The target is septicolysin, with this sequence: MKLAEALILRADYQKRLEQIRERLIRNAKVQEGEKPSENPYDLLNEMNDLINKLTDIVQKINRTNSLTIVENGKTITDLLAKRDSISQKRSILESLINATTIKLDRYSKSEVKYFSTVDVAKIQKEIDTLSKEYREIDTKIQENNWKIELKED

The starting design is a 67-residue minibinder: NPEVERRRREWMRALERALDQVDAVLRSGDNSEESWRKRKRLTDNAARAYLRYAAAQKKAREEEAAQ

Predicted starting complex, target first:
């Protein structure tokens, strides 16, 4: 199967696992004298089967990402790490902007120096640059996910 | 019945440990082999604890019916 198909299947297993967890919680906390609507032993067996499937598909995805070179000696894992780093840096800069824009409403005659030490326009330009870089890397990752076969060994 | 209640508490604790591990993995994405062995072990423990609880319930009903 394609790497992208394996990623979709992993997401399906994760969703089904969350649903079984919720079903188990409901059926384990039944009031005294009541029977659970679903047998908890059967639900635990279904959960075990999903855990095994999820383990297998995740190991194959991680192996494929680590061994597949896409350009300039870089693996899919390297591109994913770069993309995640860009997202984290952008989140920090957005938090900085949000922190600096609230202060002026409370004291009309108070510390303007706090805003003057943070160049919001320059930070916003960096955010825009990071957003472009993110889209470029993510597009490359998605294109490769549809080209690359999952390593199933 | 004190034995049934003891087994019920054991079952609930074993289930809680298994579900907490599943929730932690889904949030963190930790897919190490050690983490997966822990999940399997905890799930197996919960299944065994349920069977012991179910057996204690059955035994208690049989003793009440014999009286």
């Amino acid at each position: 199967m394609k790497l992208a198909e394996a990623l979709i299947l992993r997401a399906d297993y994760q969703k089904r696992l969350e649903q079984i967890r919720e079903r188990l919680i409901r059926n384990a906390k039944v009031q005294e004298g009541e029977k659970p609507s679903e047998n908890p032993y059967d639900l635990l067996n279904e959960m075990n089967d999903l855990i095994n499937k999820l383990t297998d598909i995740v190991q194959k995805i991680n192996r494929t990402n680590s061994l597949t070179i896409v350009e300039n000696g870089k693996t899919i894992t390297d591109l994913l790490a770069k993309r995640d780093s860009i997202s984290q840096k952008r989140s920090i800069l957005e938090s900085l902007i949000n922190a600096t824009t609230i202060k002026l409403d409370r004291y009309s005659k108070s510390e303007v120096k706090y805003f003057s030490t943070v160049d919001v326009a320059k930070i916003q330009k960096e955010i825009d640059t990071l957003s472009k870089e993110y889209r470029e890397i993510d597009t490359k990752i998605q294109e490769n996910n549809w080209k690359i076969e999952l390593k199933e060994d | 019945n004190p034995e049934v209640e003891r087994r019920r508490r054991e079952w609930m604790r074993a289930l809680e440990r298994a579900l907490d591990q599943v929730d932690a993995v889904l949030r963190s994405g930790d897919n190490s082999e050690e983490s997966w062995r822990k999940r399997k072990r905890l799930t197996d423990n919960a299944a065994r604890a349920y069977l012991r609880y179910a057996a204690a319930q059955k035994k208690a009903r049989e003793e009440e019916a014999a009286q």

Every structure and binding effect described here is a computational prediction, not a measurement.

## Candidate 1: Leu19Tyr

The predicted verdict on Leu19Tyr in the binder is much worse binding. Leu19, in the binder's first helix, nestles against target residues Arg21, Leu24, Ile25 and Met47, with a backbone hydrogen bond to Arg21. With tyrosine there, the binder cannot be placed reliably on the target. The larger, polar-tipped ring probably fits this mostly greasy patch poorly. The starting design remains the current lead.

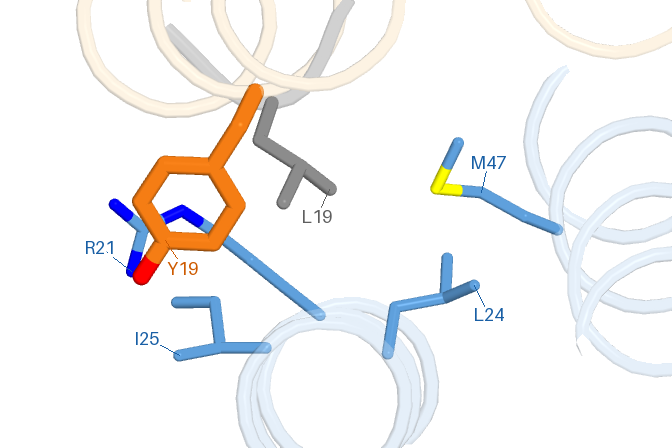
Leu19Tyr overlaid on the earlier pose, with the old side chain gray, the new one orange, and target residues Arg21, Leu24, Ile25 and Met47 blue. Each close-up shows one of several predicted models, with close polar atoms joined by dashes; the text goes by what most predictions agree on, which may be fewer bonds.

## Candidate 2: Arg39Leu

The binder receives Arg39Leu, and the computed outcome is a large improvement in binding. Arg39, in the second helix, has no lasting contact with the target, whereas leucine settles against the target's Ile51. Binder Thr43 now reaches Ile51 too, and binder Val22 picks up the target's Arg21 and Met47, although binder Leu19 lets go of Met47.

A nonpolar side chain is a more natural neighbor for isoleucine than a long, charged one, and it probably extends the water-excluding center of the interface. This candidate becomes the current lead, and Leu39 carries forward.

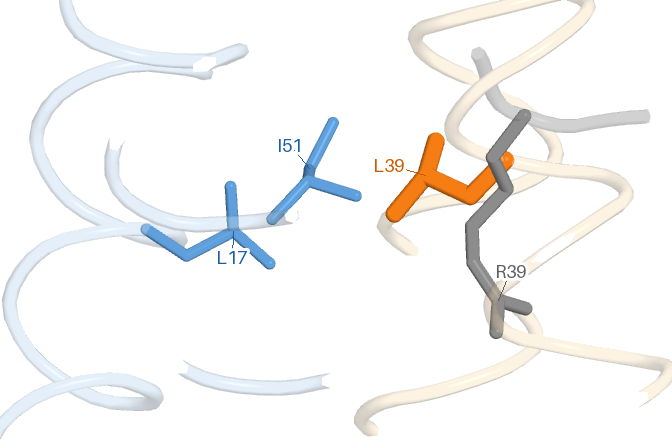
Arg39Leu, shown with target residues Leu17 and Ile51.

## Candidate 3: Leu19Glu

With Leu19Glu introduced, the binder's predicted affinity falls steeply. In the current lead, Leu19 rests on the target's Arg21, Leu24 and Ile25, but the glutamate version yields no trustworthy complex. Glutamate could in principle pair with the arginine, yet burying a charge beside leucine and isoleucine likely costs too much. Leucine stays.

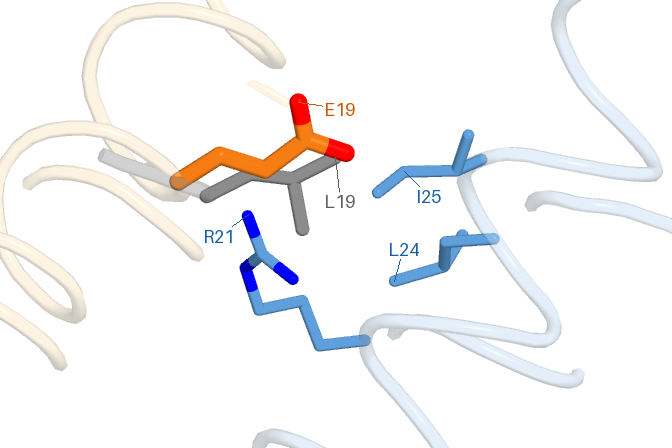
Leu19Glu overlaid on the earlier pose, with target residues Arg21, Leu24 and Ile25.

## Candidate 4: Leu19Trp

The Leu19Trp form of the binder is expected to grip the target far less tightly. Leucine's fit against the target's Arg21, Leu24 and Ile25 gives way to an uncertain placement of the whole binder. Tryptophan is largely hydrophobic, so the result suggests that size and shape matter here as well as greasiness. The replacement is dropped.

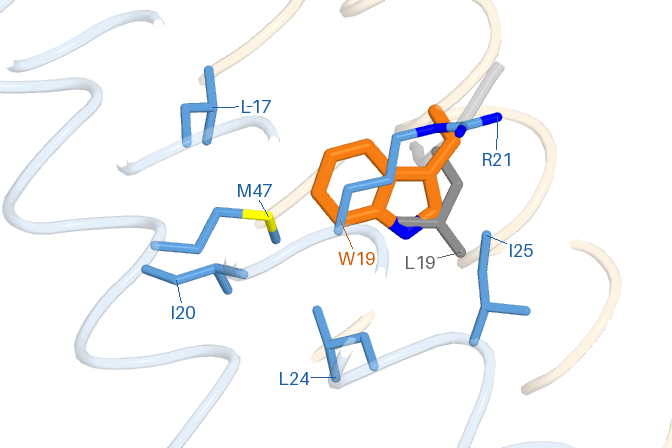
Leu19Trp among target residues Leu17, Ile20, Arg21, Leu24, Ile25 and Met47.

## Candidate 5: Trp11Leu

For Trp11Leu, the prediction is weaker binding than the current lead's. Trp11, in the binder's first helix, lies against the target's Pro40 and Leu44 and hydrogen bonds to its Gln31. Leucine only grazes Gln31, and a new contact between binder Leu15 and target Leu44 does not make up the difference. A broad aromatic face may suit this spot better than a short, branched chain. Trp11 is kept.

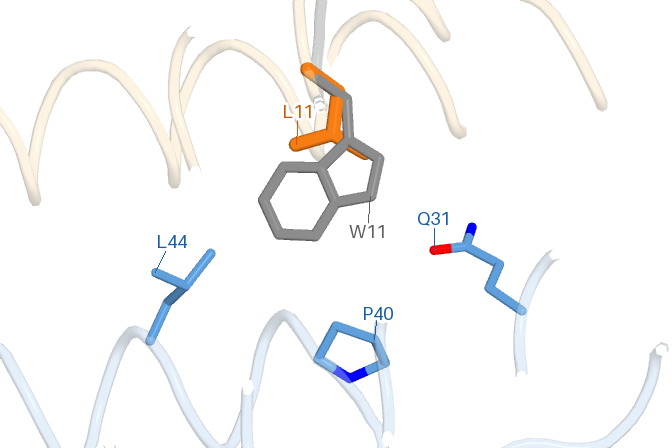
Trp11Leu beside target residues Gln31, Pro40 and Leu44.

## Candidate 6: Tyr50Ala

Once Tyr50Ala is made, the binder is predicted to hold the target more loosely than the current lead does. From the second helix, Tyr50 leans on the target's Pro40 and Tyr41, whose rings are good partners for an aromatic side chain. Alanine scarcely reaches the target's Tyr41 and Leu44.

Binder residues Leu19, Val22 and Ala47 also lose touch with target residues Ile25, Met47 and Tyr41, respectively, so the ring may help seat both helices. Tyr50 stays.

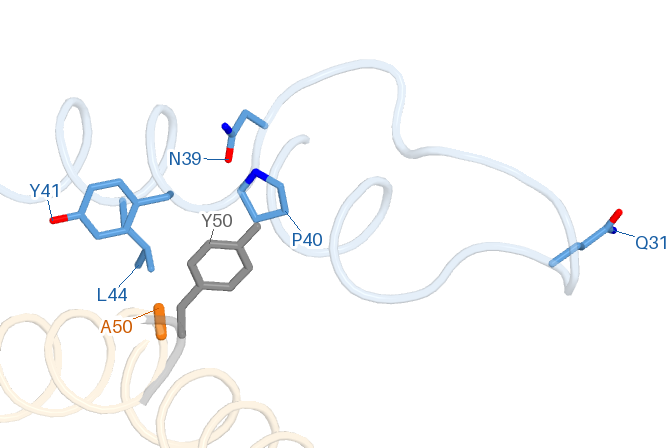
Tyr50Ala with target residues Gln31, Asn39, Pro40, Tyr41 and Leu44.

## Candidate 7: Asp23Gln

The computed verdict on Asp23Gln is roughly steady binding. Aspartate and glutamine both rest against the target's Arg21 from this first-helix position, which suggests that the negative charge adds little in the current lead. The replacement is not carried forward.

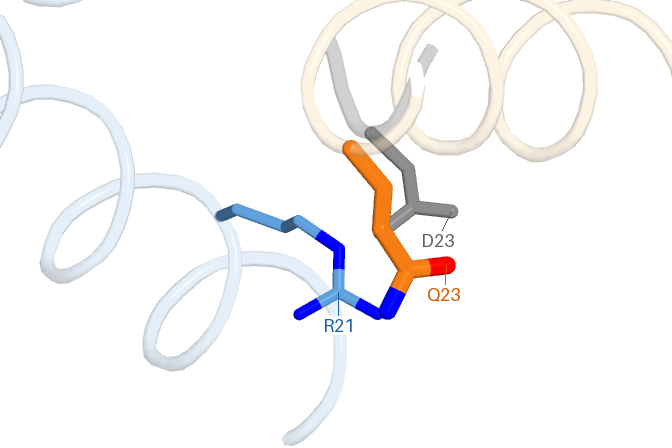
Asp23Gln next to the target's Arg21.

## Candidate 8: Ala47Lys

Ala47Lys goes into the binder's second helix, and the predicted outcome is essentially no change. Lysine keeps alanine's contact with the target's Tyr41, reaches its Leu44 and hydrogen bonds to its Asn45. The cost of pinning down a flexible side chain may cancel those gains. The current lead keeps alanine.

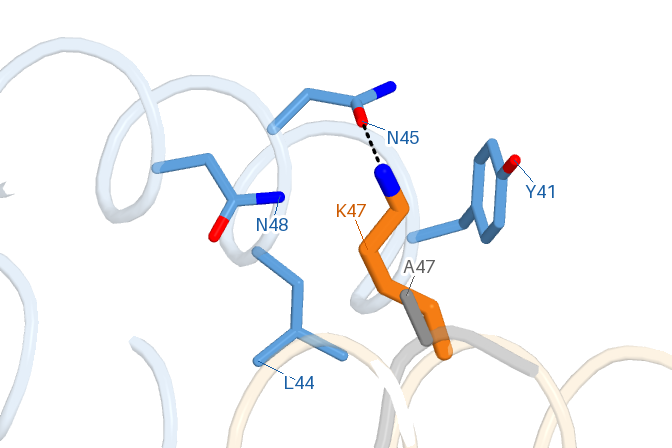
Ala47Lys with target residues Tyr41, Leu44, Asn45 and Asn48.

## Candidate 9: Trp11Phe

With Trp11Phe in place, modelled affinity holds about level. Phenylalanine gives up tryptophan's hydrogen bond to the target's Gln31 and only brushes its Pro40 and Leu44. That bond therefore looks dispensable. Since leucine fares worse here, an aromatic ring may be what counts, though such faint contacts do not fully explain the difference. Trp11 remains.

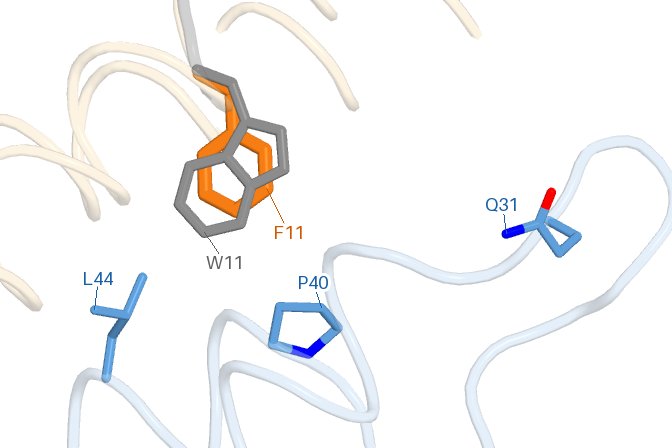
Trp11Phe beside target residues Gln31, Pro40 and Leu44.

## Candidate 10: Asn45Asp

The Asn45Asp binder is predicted to grip about as tightly as the current lead. Neither side chain at this second-helix position engages the target consistently, so the added charge presumably has little to act on. The current lead is unchanged.

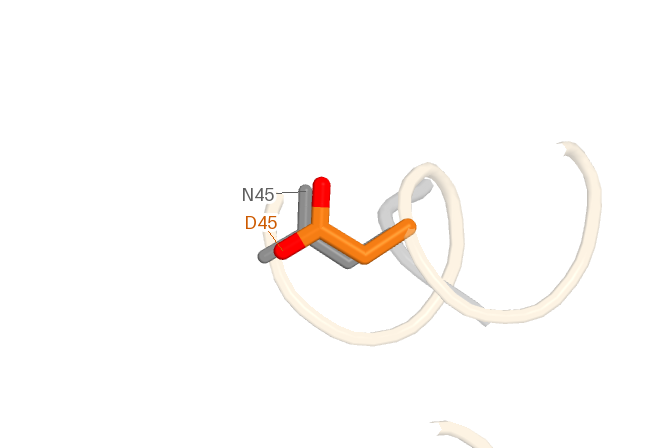
Asn45Asp in the binder, with no target residue near enough to draw.

## Candidate 11: Ala46Ser

For Ala46Ser, computed binding is much the same as the current lead's. Both small side chains sit against the target's Leu44 from the second helix, while binder Trp11 trades target Leu44 for target Ala28. There seems to be room for a hydroxyl but no reward for it, and alanine stays.

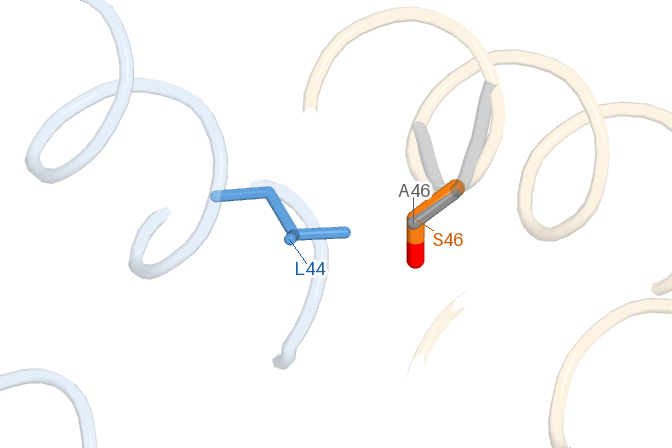
Ala46Ser next to the target's Leu44.

## Candidate 12: Arg8Ala

Once Arg8Ala is made, the binder is expected to hold on about as well as before. Arg8, in the first helix, forms a salt bridge with the target's Glu32, while alanine makes no persistent contact. Salt bridges at the rim of an interface compete with water and often contribute little, which may be the case here. The current lead retains Arg8.

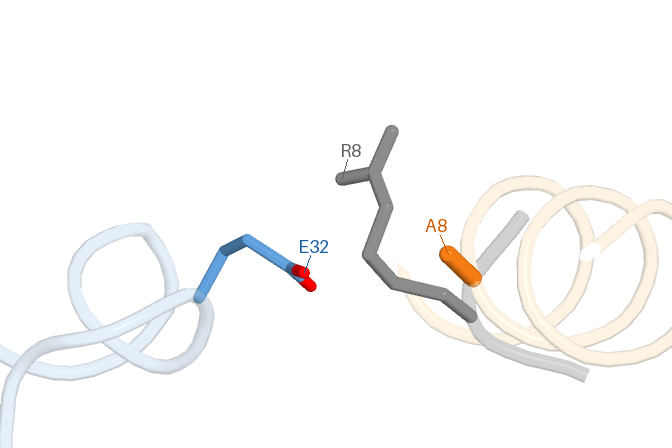
Arg8Ala, shown with the target's Glu32.

## Candidate 13: Trp36Leu

The predicted verdict on Trp36Leu is improved binding. Trp36, early in the binder's second helix, touches the target's Leu17, Leu54 and Val58. Leucine keeps Leu54 and Val58 and exchanges Leu17 for the target's Thr55. Elsewhere, binder Asp23 gains a salt bridge with target Arg21.

The smaller side chain still suits a hydrophobic surface and may let the helices settle more comfortably. This candidate becomes the current lead, carrying both Leu36 and Leu39.

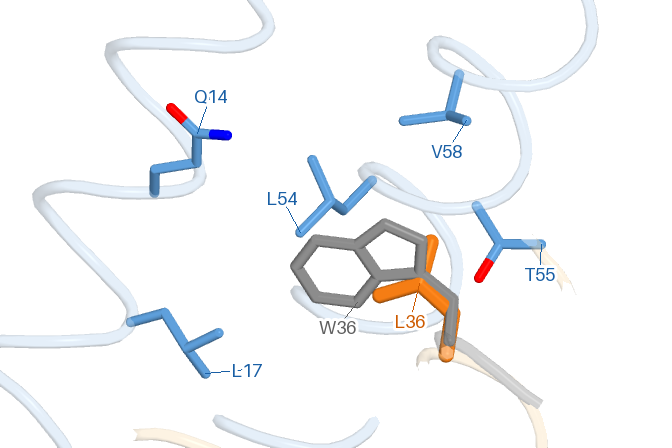
Trp36Leu among target residues Gln14, Leu17, Leu54, Thr55 and Val58.

## Candidate 14: Leu19Gln

The binder takes on Leu19Gln, and the modelled outcome is a large decline in binding. Where leucine fits against the target's Arg21, Leu24 and Ile25, glutamine leaves no convincing bound arrangement. It is uncharged and fairly close to leucine in size, so polarity alone seems enough to upset this site. The replacement is set aside.

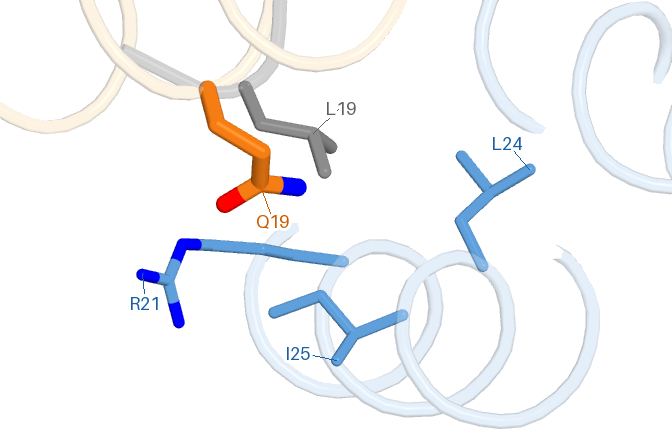
Leu19Gln overlaid on the earlier pose, with target residues Arg21, Leu24 and Ile25.

## Candidate 15: Lys40Leu

With Lys40Leu introduced in the second helix, predicted affinity hardly moves. Leucine preserves lysine's packing against the target's Asn48 and Ile51 but loses the hydrogen bond to Asn48. Binder Met12 and Thr43 gain contacts with target Lys29 and Leu44, respectively, and binder Glu33 hydrogen bonds to target Gln59. The gains and the loss may simply balance. Lys40 stays.

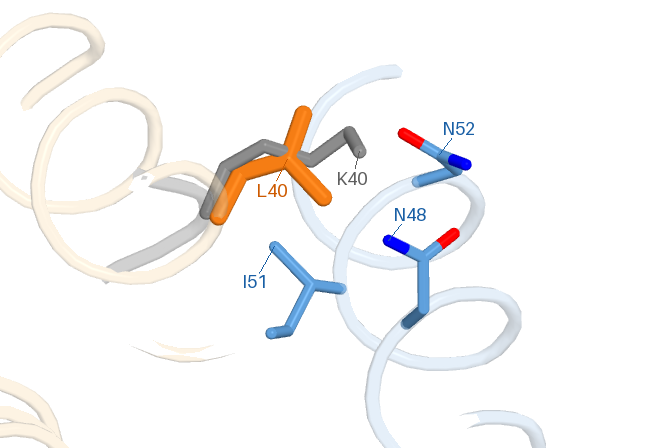
Lys40Leu with target residues Asn48, Ile51 and Asn52.

## Candidate 16: Leu26Asp

The Leu26Asp form is predicted to grip the target far more weakly. Leu26, near the end of the binder's first helix, lies along the target's Gln14 and Glu18. With aspartate, no dependable complex emerges. Leucine probably covers the carbon stems of these polar residues, while aspartate would cover less and bring a negative charge up to Glu18. The current lead keeps leucine.

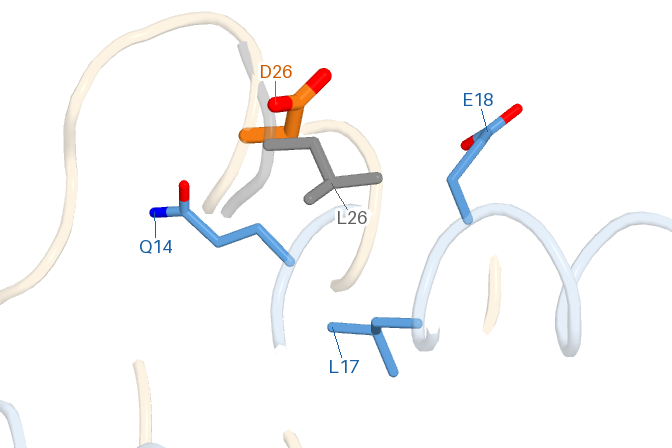
Leu26Asp overlaid on the earlier pose, with target residues Gln14, Leu17 and Glu18.

## Candidate 17: Asn31Pro

For Asn31Pro, the prediction is stronger binding than the current lead's. Asn31, in the loop between the binder's helices, touches the target's Val58, while proline rests on its Gln14 instead. New backbone hydrogen bonds link binder Val25 and Ser28 to target Gln14, and binder Gly29 to target Arg10. Proline restricts the backbone and plausibly holds the loop in a shape that suits these partners. The replacement is kept.

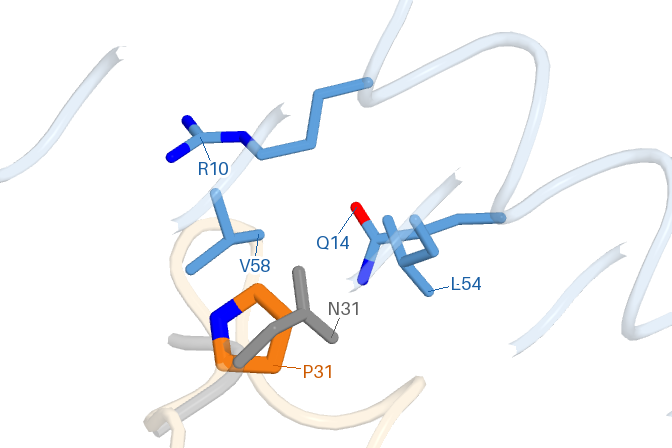
Asn31Pro with target residues Arg10, Gln14, Leu54 and Val58.

## What septicolysin wants from a binder

The best design overall combines Asn31Pro, Trp36Leu and Arg39Leu, and is predicted to bind far better than the start. Its sequence is: NPEVERRRREWMRALERALDQVDAVLRSGDPSEESLRKLKRLTDNAARAYLRYAAAQKKAREEEAAQ

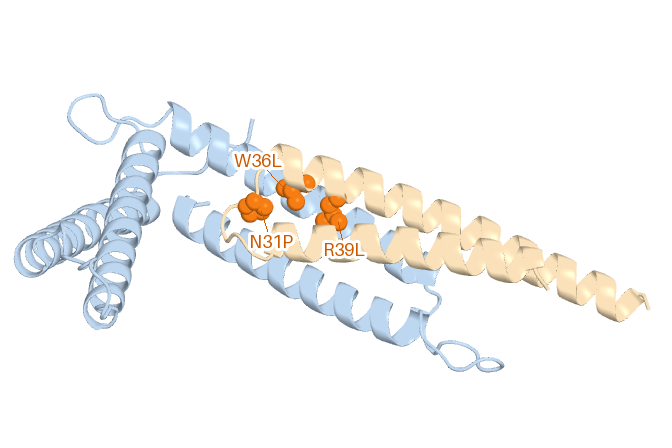
The final complex, with the target pale blue, the binder pale orange and the side chains that differ from the start as orange spheres.

The predictions favor medium-sized hydrophobic side chains along the target's helices. Binder Leu19 sits on the target's Arg21, Leu24 and Ile25, and binder Leu26 on its Gln14 and Glu18. From the other helix, binder Leu36 meets the target's Leu54, Thr55 and Val58, and binder Leu39 meets its Ile51. The predictions also favor aromatic rings near the target's Pro40, with tryptophan or phenylalanine at binder position 11 and tyrosine at 50, and a proline at 31 in the loop facing the target's Arg10 and Gln14.

The replacements tried at binder positions 8, 23, 40, 45, 46 and 47 make little computed difference, even when they add contacts. The predictions argue most strongly against polar, charged or bulky aromatic residues at binder position 19, aspartate at 26 and arginine at 39. They also disfavor trading the rings at 11 and 50 for smaller aliphatic side chains.